Editing a nanobody against a Fusobacterium DUF4878 protein

A phenylalanine on a helix, with an arginine and acidic residues close by, was the most distinctive residue of the binding site. It belonged to the target, a DUF4878 domain-containing protein from Fusobacterium.

Target sequence, possibly one domain of the protein: MKKIFILMILGIFLTSCSNIGKREEITLKEKESLIVLIEDIKNNLQKGETELLEKTLIPSIRNNFAKDEIQNINFSKVNIFNSKPKFLGERATNIVGFNVQSSTIYYEVEYQLKNEEWKIVKFKERRR

Starting nanobody: QVQLVESGGGSVQAGGSLRLSCAASGSTSSIYVVGWFRQAPGKEREGVAALKIIKGKTYYADSVKGRFTVSLDNAKNTVYLQMNSLKPEDTALYYCAARRRSSRLNFDFYAFDYWGQGTQVTVSA

The two are predicted to dock like this:
């Protein structure tokens, strides 16, 4: 009984299908793809390459402004840190810190899984 | 310290036009961006339009692009929002906001330093 139950649970995880839209759970592979994306963005920024970050931003007045500001920053001189994402269905959030000289600025970042790709919905400074 | 005073709000029928004004006073020489925001009852505040003071670059929410125009009169320290082809969904309290130039990284569009008290815009069907 318990052995059969455990195998059925494992089978469910191994065969889980993506339901596009407002799924309450996403796969481990989908979660890991966000972690990989964040590291790829950080690595590209440290090489002075902003294109991956810019392509990851969902178009909006907020993100279009951010895109222009990003292009004016030399990220090779910026230390970038991130918290582990917290997932809620097809959305995720984390904290990203940018250390420049002696000061660190933190942003709360919101992500959304859209069409099998993670996108940045918005980010906002944690000043207060 | 910077003071922002909005004016030009009111009631108008759908399809009509209004022009909002944002008069700035005080220590305005450090202002880098002026933005217009709006908030309808029970909704989150949203960005509508913005203008970078020196270069004149403008930004618009998709919902207002082509209908609204932000502009600057440097002589009067005043920013305008021309709102054409108004719709009932444009009904909101409209805020002017200003951001100072800073040496900090500043990706957050909503990180504005000064806010006006708002002016009501009501668009009837």
């Amino acid at each position: 009984m318990k052995k059969i139950f455990i195998l059925m649970i494992l089978g469910i995880f191994l065969t889980s299908c993506s339901n596009i839209g407002k799924r309450e759970e996403i796969t481990l592979k989908e979660k890991e793809s966000l972690i990989v994306l964040i590291e790829d963005i950080k690595n590209n920024l440290q090489k002075g390459e902003t294109e991956l970050l810019e392509k990851t931003l969902i178009p909006s007045i907020r993100n279009n402004f951010a895109k222009d500001e990003i292009q004016n920053i030399n990220f090779s001189k910026v230390n970038i840190f991130n918290s582990k994402p917290k997932f809620l269905g097809e959305r995720a959030t984390n904290i990203v810190g940018f250390n420049v000289q002696s000061s660190t600025i933190y942003y709360e970042v919101e992500y959304q899984l859209k069409n099998e790709e993670w996108k940045i919905v918005k980010f906002k400074e944690r000043r207060r | 310290q910077v003071q922002l005073v909005e004016s030009g709000g009111g009631s108008v029928q759908a399809g009509g036009s209004l022009r909002l004004s944002c008069a700035a006073s005080g220590s305005t020489s450090s202002i880098y961006v002026v933005g217009w925001f709006r908030q309808a009852p029970g909704k989150e505040r949203e960005g509508v339009a913005a203008l970078k003071i020196i270069k004149g670059k403008t930004y618009y929410a998709d919902s207002v692009k082509g209908r609204f125009t932000v502009s600057l009169d440097n002589a009067k320290n005043t920013v305008y929002l021309q709102m054409n082809s108004l719709k009932p969904e444009d009904t909101a309290l409209y805020y002017c906001a200003a951001r100072r130039r800073s040496s900090r990284l500043n990706f957050d569009f909503y990180a504005f330093d000064y806010w006006g008290q708002g002016t009501q815009v009501t668009v009837s069907a």

Residues are numbered sequentially along each chain, not by an antibody scheme. All structures and changes in binding were computed, and none was measured in the laboratory.

In the starting model, all three of the nanobody's binding loops, CDR1, CDR2 and CDR3, met at target Phe65. CDR2 formed salt bridges with target Asp68 and Glu69, while CDR3 stretched from the helix to a set of strands. Each step was made on the current lead, the best design up to that point, and was compared with it.

The first step combined Arg99→Ile and Ala111→Val in CDR3, and predicted affinity decreased sharply. Binder Arg99 had rested against target Phe65, while Ala111 had only grazed target Glu125 and Arg127. Both replacements were hydrophobic and branched near the backbone, which can restrict a loop's shape. The variant could not be placed reliably on the target, so the cause remained open.

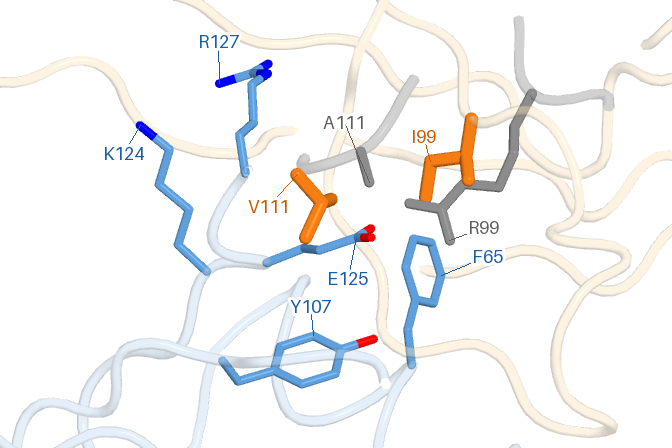
Arg99→Ile and Ala111→Val, with old side chains in gray, new ones in orange, and target residues including Phe65, Glu125 and Arg127 in blue. Dashes in these pictures mark polar contacts in a single prediction; the discussion ignores those that don't recur across predictions.

Arg99→Val, made alone on the starting design, was predicted to impair binding. The short valine lost the arginine's contact with target Phe65 and found no lasting partner, although binder Ala111 settled against target Glu125. A small hydrophobic group may have been a poor substitute for a charged one at this point in the loop.

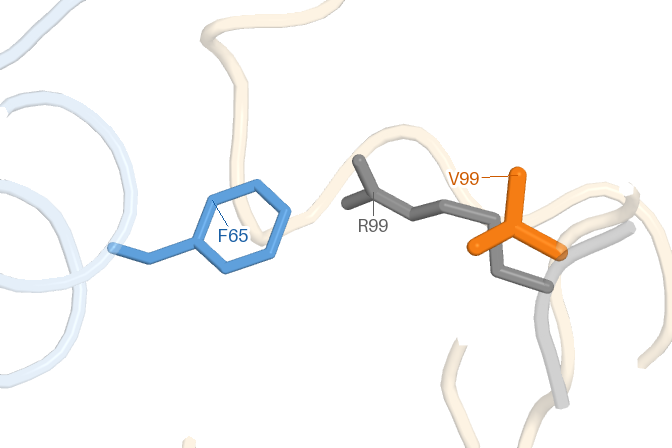
Arg99→Val, shown with target Phe65.

The next step made Phe107→Tyr and Phe109→Tyr in CDR3, and by the model the variant was far less likely to bind. Binder Phe107 had sat among target Ile70, Ile73, Phe75, Phe98 and Tyr107, and binder Phe109 had lain against target Ile61, Arg62 and Phe65. No dependable complex emerged afterward. Each edit added a hydroxyl, which is costly to bury without a hydrogen-bond partner, and either could have been responsible.

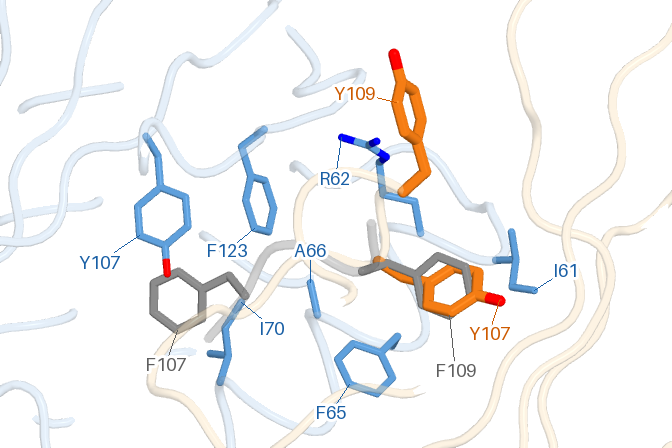
Phe107→Tyr and Phe109→Tyr laid onto the earlier pose, with target Ile61, Phe65, Ile70 and Tyr107 among the residues drawn.

Ile54→Ser in CDR2 with Phe109→Leu in CDR3 was computed to be favorable. Binder position 54 had no consistent contact before or after, and Leu109 kept the ring's partners, target Ile61, Arg62 and Phe65. Nearby, binder Phe107 gained contact with target Ala66 and Glu69, while binder Leu105 lost its backbone hydrogen bond to target Tyr107. The smaller leucine may have let the loop settle differently, though the serine could also have contributed. Both edits entered the current lead.

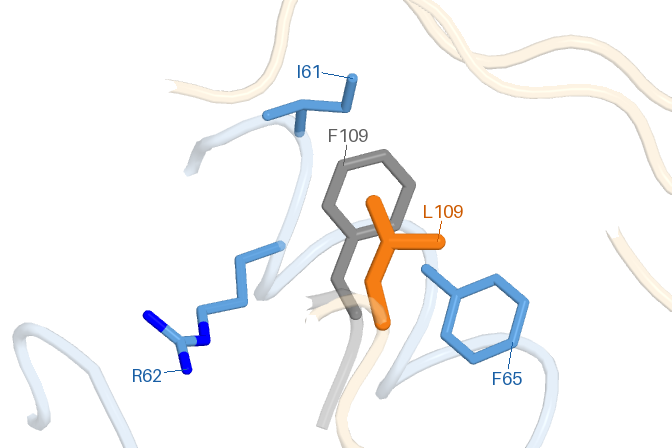
Phe109→Leu, shown with target Ile61, Arg62 and Phe65.

With Tyr59→Met in CDR2 and Leu109→Val in CDR3, predicted affinity decreased. Binder Tyr59 had covered target Ile61, Asn64, Phe65 and Asp68 and hydrogen-bonded to that aspartate. Methionine, lacking both ring and hydroxyl, retained only Asn64 and Phe65. Binder Val109 left target Ile61 and Arg62 and touched Phe65 and Glu69. The nanobody also shifted, taking its Val33 and Arg99 off target Phe65 and its Arg104 off target Ile105. The smaller pair probably fitted the helix less well.

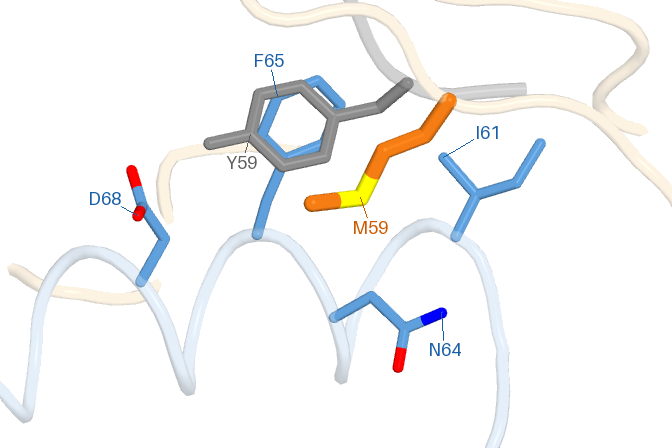
Tyr59→Met, shown with target Ile61, Asn64, Phe65 and Asp68.

Tyr32→Phe in CDR1 together with Tyr110→Met in CDR3 was predicted to be deleterious. Without its hydroxyl, binder residue 32 lost the hydrogen bond to target Glu69 and no longer held on to the target. Binder Met110 still leaned on target Arg62, as the tyrosine had, but binder Arg99 came away from target Phe65. The missing hydrogen bond was a plausible cause, although this step did not isolate it.

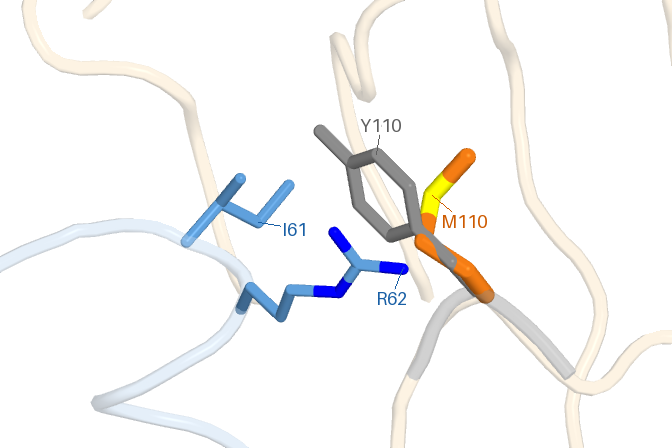
Tyr110→Met, shown with target Ile61 and Arg62.

A step pairing Arg104→Thr and Leu109→Trp, both in CDR3, was computed to be strongly unfavorable. Threonine kept the arginine's contact with target Ile105, and tryptophan kept the leucine's with target Ile61, Arg62 and Phe65. Binder Leu105 even recovered its backbone hydrogen bond to target Tyr107. The contacts therefore did not explain the result, though the bulky indole or the lost positive charge may have mattered.

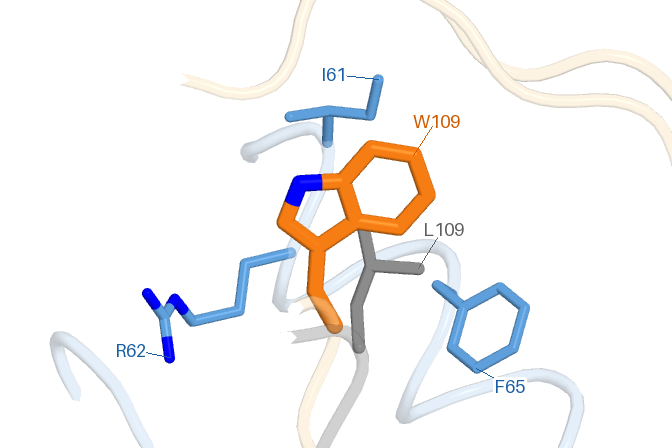
Leu109→Trp, shown with target Ile61, Arg62 and Phe65.

Phe107→Val and Asp108→His, neighbors in CDR3, were predicted to impair binding severely. Binder Phe107 had spanned the target's helical and strand residues, from Ala66 and Ile70 to Phe98 and Phe123. Binder Asp108 had formed a salt bridge with target Arg62 and a hydrogen bond to the backbone of target Glu125. The model found no convincing arrangement for the variant. Valine was probably too short to replace the ring, and histidine lacked the negative charge, but their effects could not be separated.

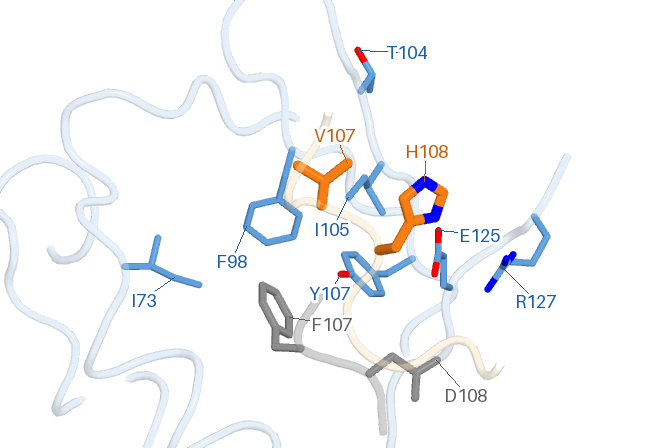
Phe107→Val and Asp108→His laid onto the earlier pose, with target residues including Ile73, Phe98, Tyr107 and Glu125.

After Tyr59→Arg in CDR2 and Asn106→Ala in CDR3, the nanobody was much less likely to bind, by the model. The tyrosine had lain along the target helix and bonded to its Asp68, whereas the asparagine had only brushed target Ile105, Tyr107 and Glu125. Arginine could in principle have paired with that aspartate, but the variant's placement was uncertain. Loss of the broad aromatic surface was a reasonable, unproven explanation.

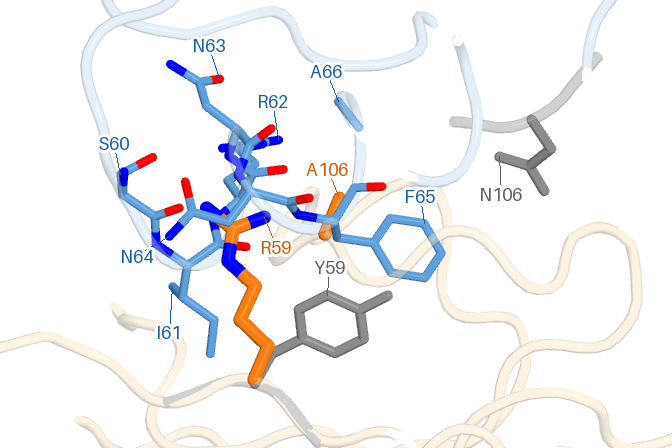
Tyr59→Arg and Asn106→Ala laid onto the earlier pose, with target residues Ser60 through Ala66.

Val33→Ile in CDR1 came with Asp113→Ala in CDR3, and predicted affinity decreased. Isoleucine touched target Phe65 just as valine had, and binder position 113 made no persistent contact in either form. The pair added a little bulk beside the target's ring and removed a negative charge, but the contacts offered no clear reason for the decline.

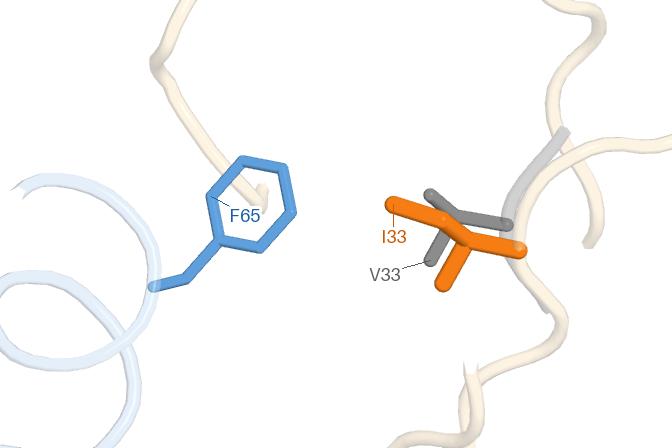
Val33→Ile, shown with target Phe65.

Lys57→Arg in CDR2 and Asp108→Phe in CDR3 were together predicted to be highly deleterious. Both original residues had formed salt bridges, binder Lys57 with target Asp68 and binder Asp108 with target Arg62. The new complex was too uncertain to read. Arginine preserved its position's charge, whereas the phenylalanine side chain could neither form a salt bridge nor bond to the backbone of target Glu125, making it the likelier culprit on chemical grounds.

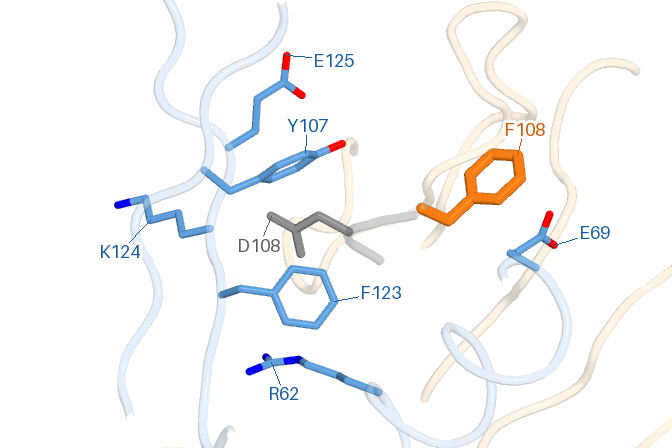
Asp108→Phe, shown with target residues including Arg62, Lys124 and Glu125.

The following step, Asp108→Gly with Tyr110→Phe in CDR3, was computed to be very unfavorable. Glycine gave up the aspartate's bonds to target Arg62 and Glu125 and only skimmed target Ala66 and Glu69. Binder Phe110 stayed on target Arg62 and added Phe65, and binder Leu109 reached target Tyr107. Meanwhile binder Arg99, Leu105 and Phe107 parted from target Phe65, Ile73 and Ala66, respectively. This rearrangement suggested that the aspartate had helped hold the loop in place.

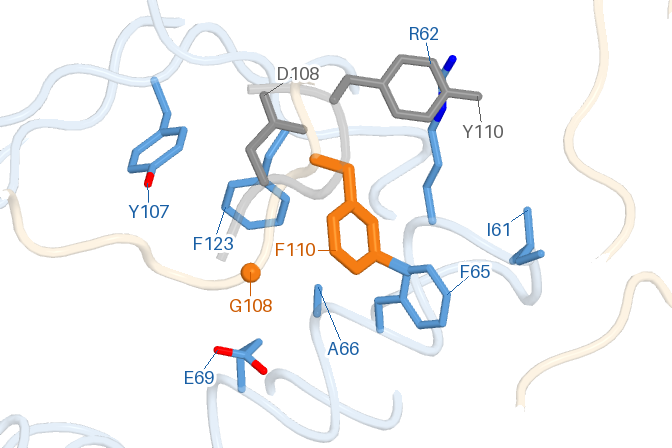
Asp108→Gly and Tyr110→Phe, shown with target residues including Arg62, Phe65, Ala66 and Glu69.

Tyr110→Arg, a single edit in CDR3, decreased predicted affinity greatly. The tyrosine had rested against target Arg62, a suitable neighbor for an aromatic ring. The replacement would have brought a positive charge close to that arginine, so repulsion was a natural inference, although there was no trustworthy structure in which to check it.

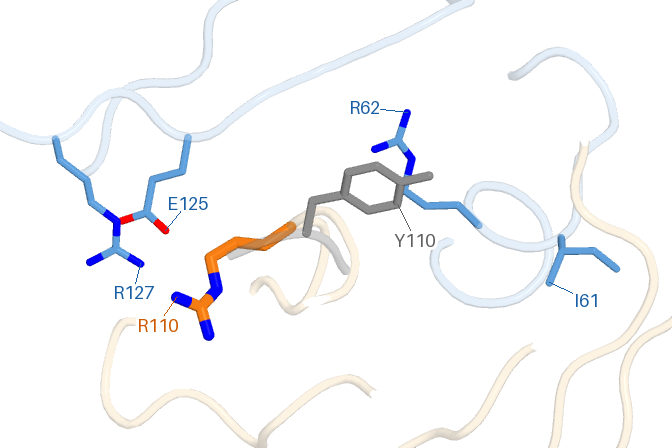
Tyr110→Arg, shown with target Ile61, Arg62, Glu125 and Arg127.

Arg99→Asp, another single edit in CDR3, was predicted to improve binding greatly. The aspartate gave up the contact with target Phe65 and made no stable one in its place. Binder Leu105 gained target Ile105 and regained its backbone hydrogen bond to target Tyr107, while binder Arg104 left target Ile105 and binder Phe107 left target Ile73. Since valine had also lost the Phe65 contact, that loss could not by itself explain either outcome. A negative charge may have favored a better loop shape or suited the target's arginines from a distance. Asp99 joined Ser54 and Leu109 in the current lead.

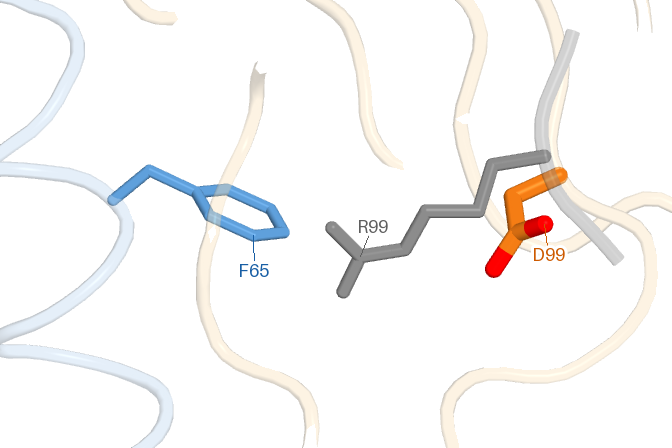
Arg99→Asp, shown with target Phe65.

With Thr28→Ile in CDR1 and Asn106→Arg in CDR3, the nanobody was more likely to bind, by the model. Binder position 28 had no regular target partner in either form. Binder Asn106 had by now formed a hydrogen bond to target Glu125, and the longer arginine made this a salt bridge while lying against target Ile105. Those gains may have outweighed its closeness to the like charge of target Arg127, although neither edit was tested alone. Both were carried forward.

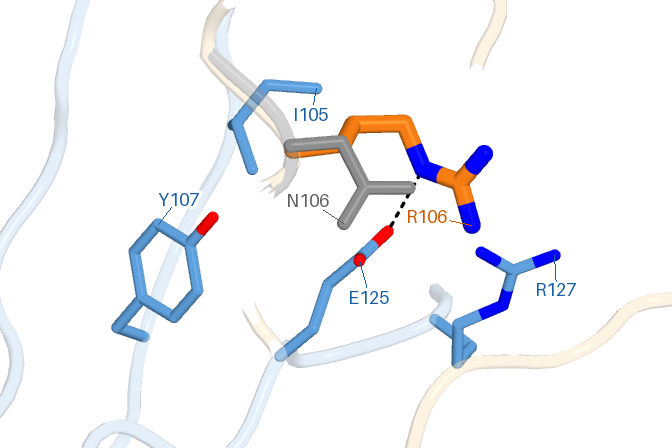
Asn106→Arg, shown with target Ile105, Tyr107, Glu125 and Arg127.

Tyr110→Gly with Ala111→Pro in CDR3 was computed to be unfavorable. Glycine lost the ring's contact with target Arg62 and scarcely reached target Glu125. Proline kept the alanine's contact with that glutamate and added target Arg127. Elsewhere, binder Leu105 and Asp108 stopped packing against target Ile73 and Glu125, respectively. Both the missing ring and the altered backbone flexibility could have contributed, and the current lead stood.

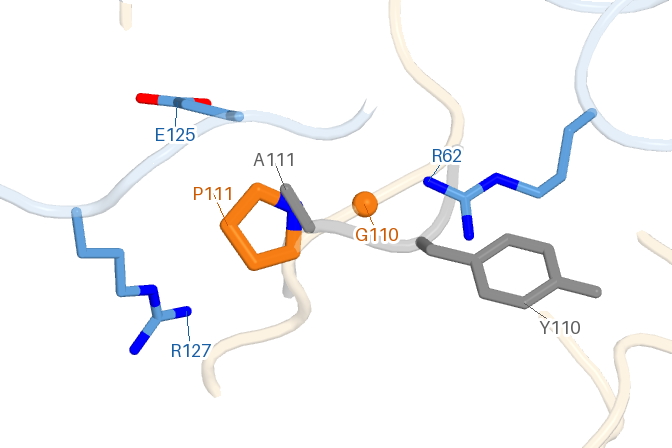
Tyr110→Gly and Ala111→Pro, shown with target Arg62, Glu125 and Arg127.

The best design overall carried Thr28→Ile, Ile54→Ser, Arg99→Asp, Asn106→Arg and Phe109→Leu. Its interface was modelled with confidence, and it was predicted to be far more likely to bind than the starting nanobody.

Final nanobody: QVQLVESGGGSVQAGGSLRLSCAASGSISSIYVVGWFRQAPGKEREGVAALKISKGKTYYADSVKGRFTVSLDNAKNTVYLQMNSLKPEDTALYYCAADRRSSRLRFDLYAFDYWGQGTQVTVSA

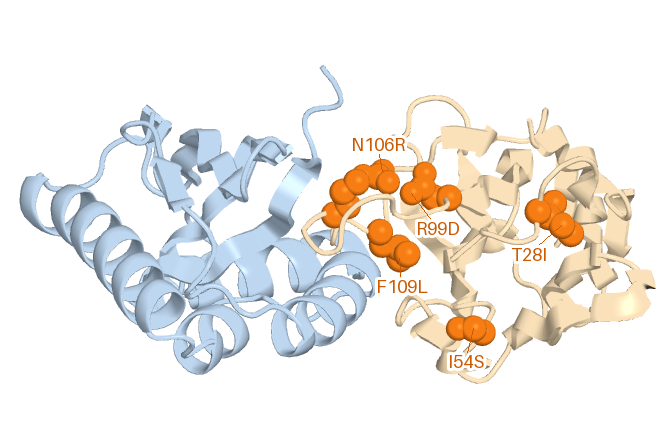
The whole final complex, with the target in pale blue, the binder in pale orange, and side chains that differ from the start as orange spheres.

Against this target, the predictions favored a hydrophobic CDR3 core bordered by matching charges. Binder Leu105 and Phe107 covered the nonpolar surface around target Phe98 and made backbone hydrogen bonds to target Tyr107, while a medium-sized leucine at 109 met target Ile61 and Phe65. Target Arg62 was best served by an aspartate at binder position 108 and a tyrosine at 110. The target's acidic Asp68, Glu69 and Glu125 paired with binder Lys57, Lys52 and Arg106, respectively, with binder Tyr59 and Tyr32 adding hydrogen bonds along the helix. Binder Asp113 paired with target Arg127, and aspartate was strongly preferred at binder position 99 despite having no lasting contact.

The predictions argued against valine at binder position 99 and arginine at 110. With less certainty, because the edits came in pairs, they also disfavored replacing binder Phe107 or Asp108, removing the tyrosines at 32, 59 and 110, and putting valine, tyrosine or tryptophan at 109.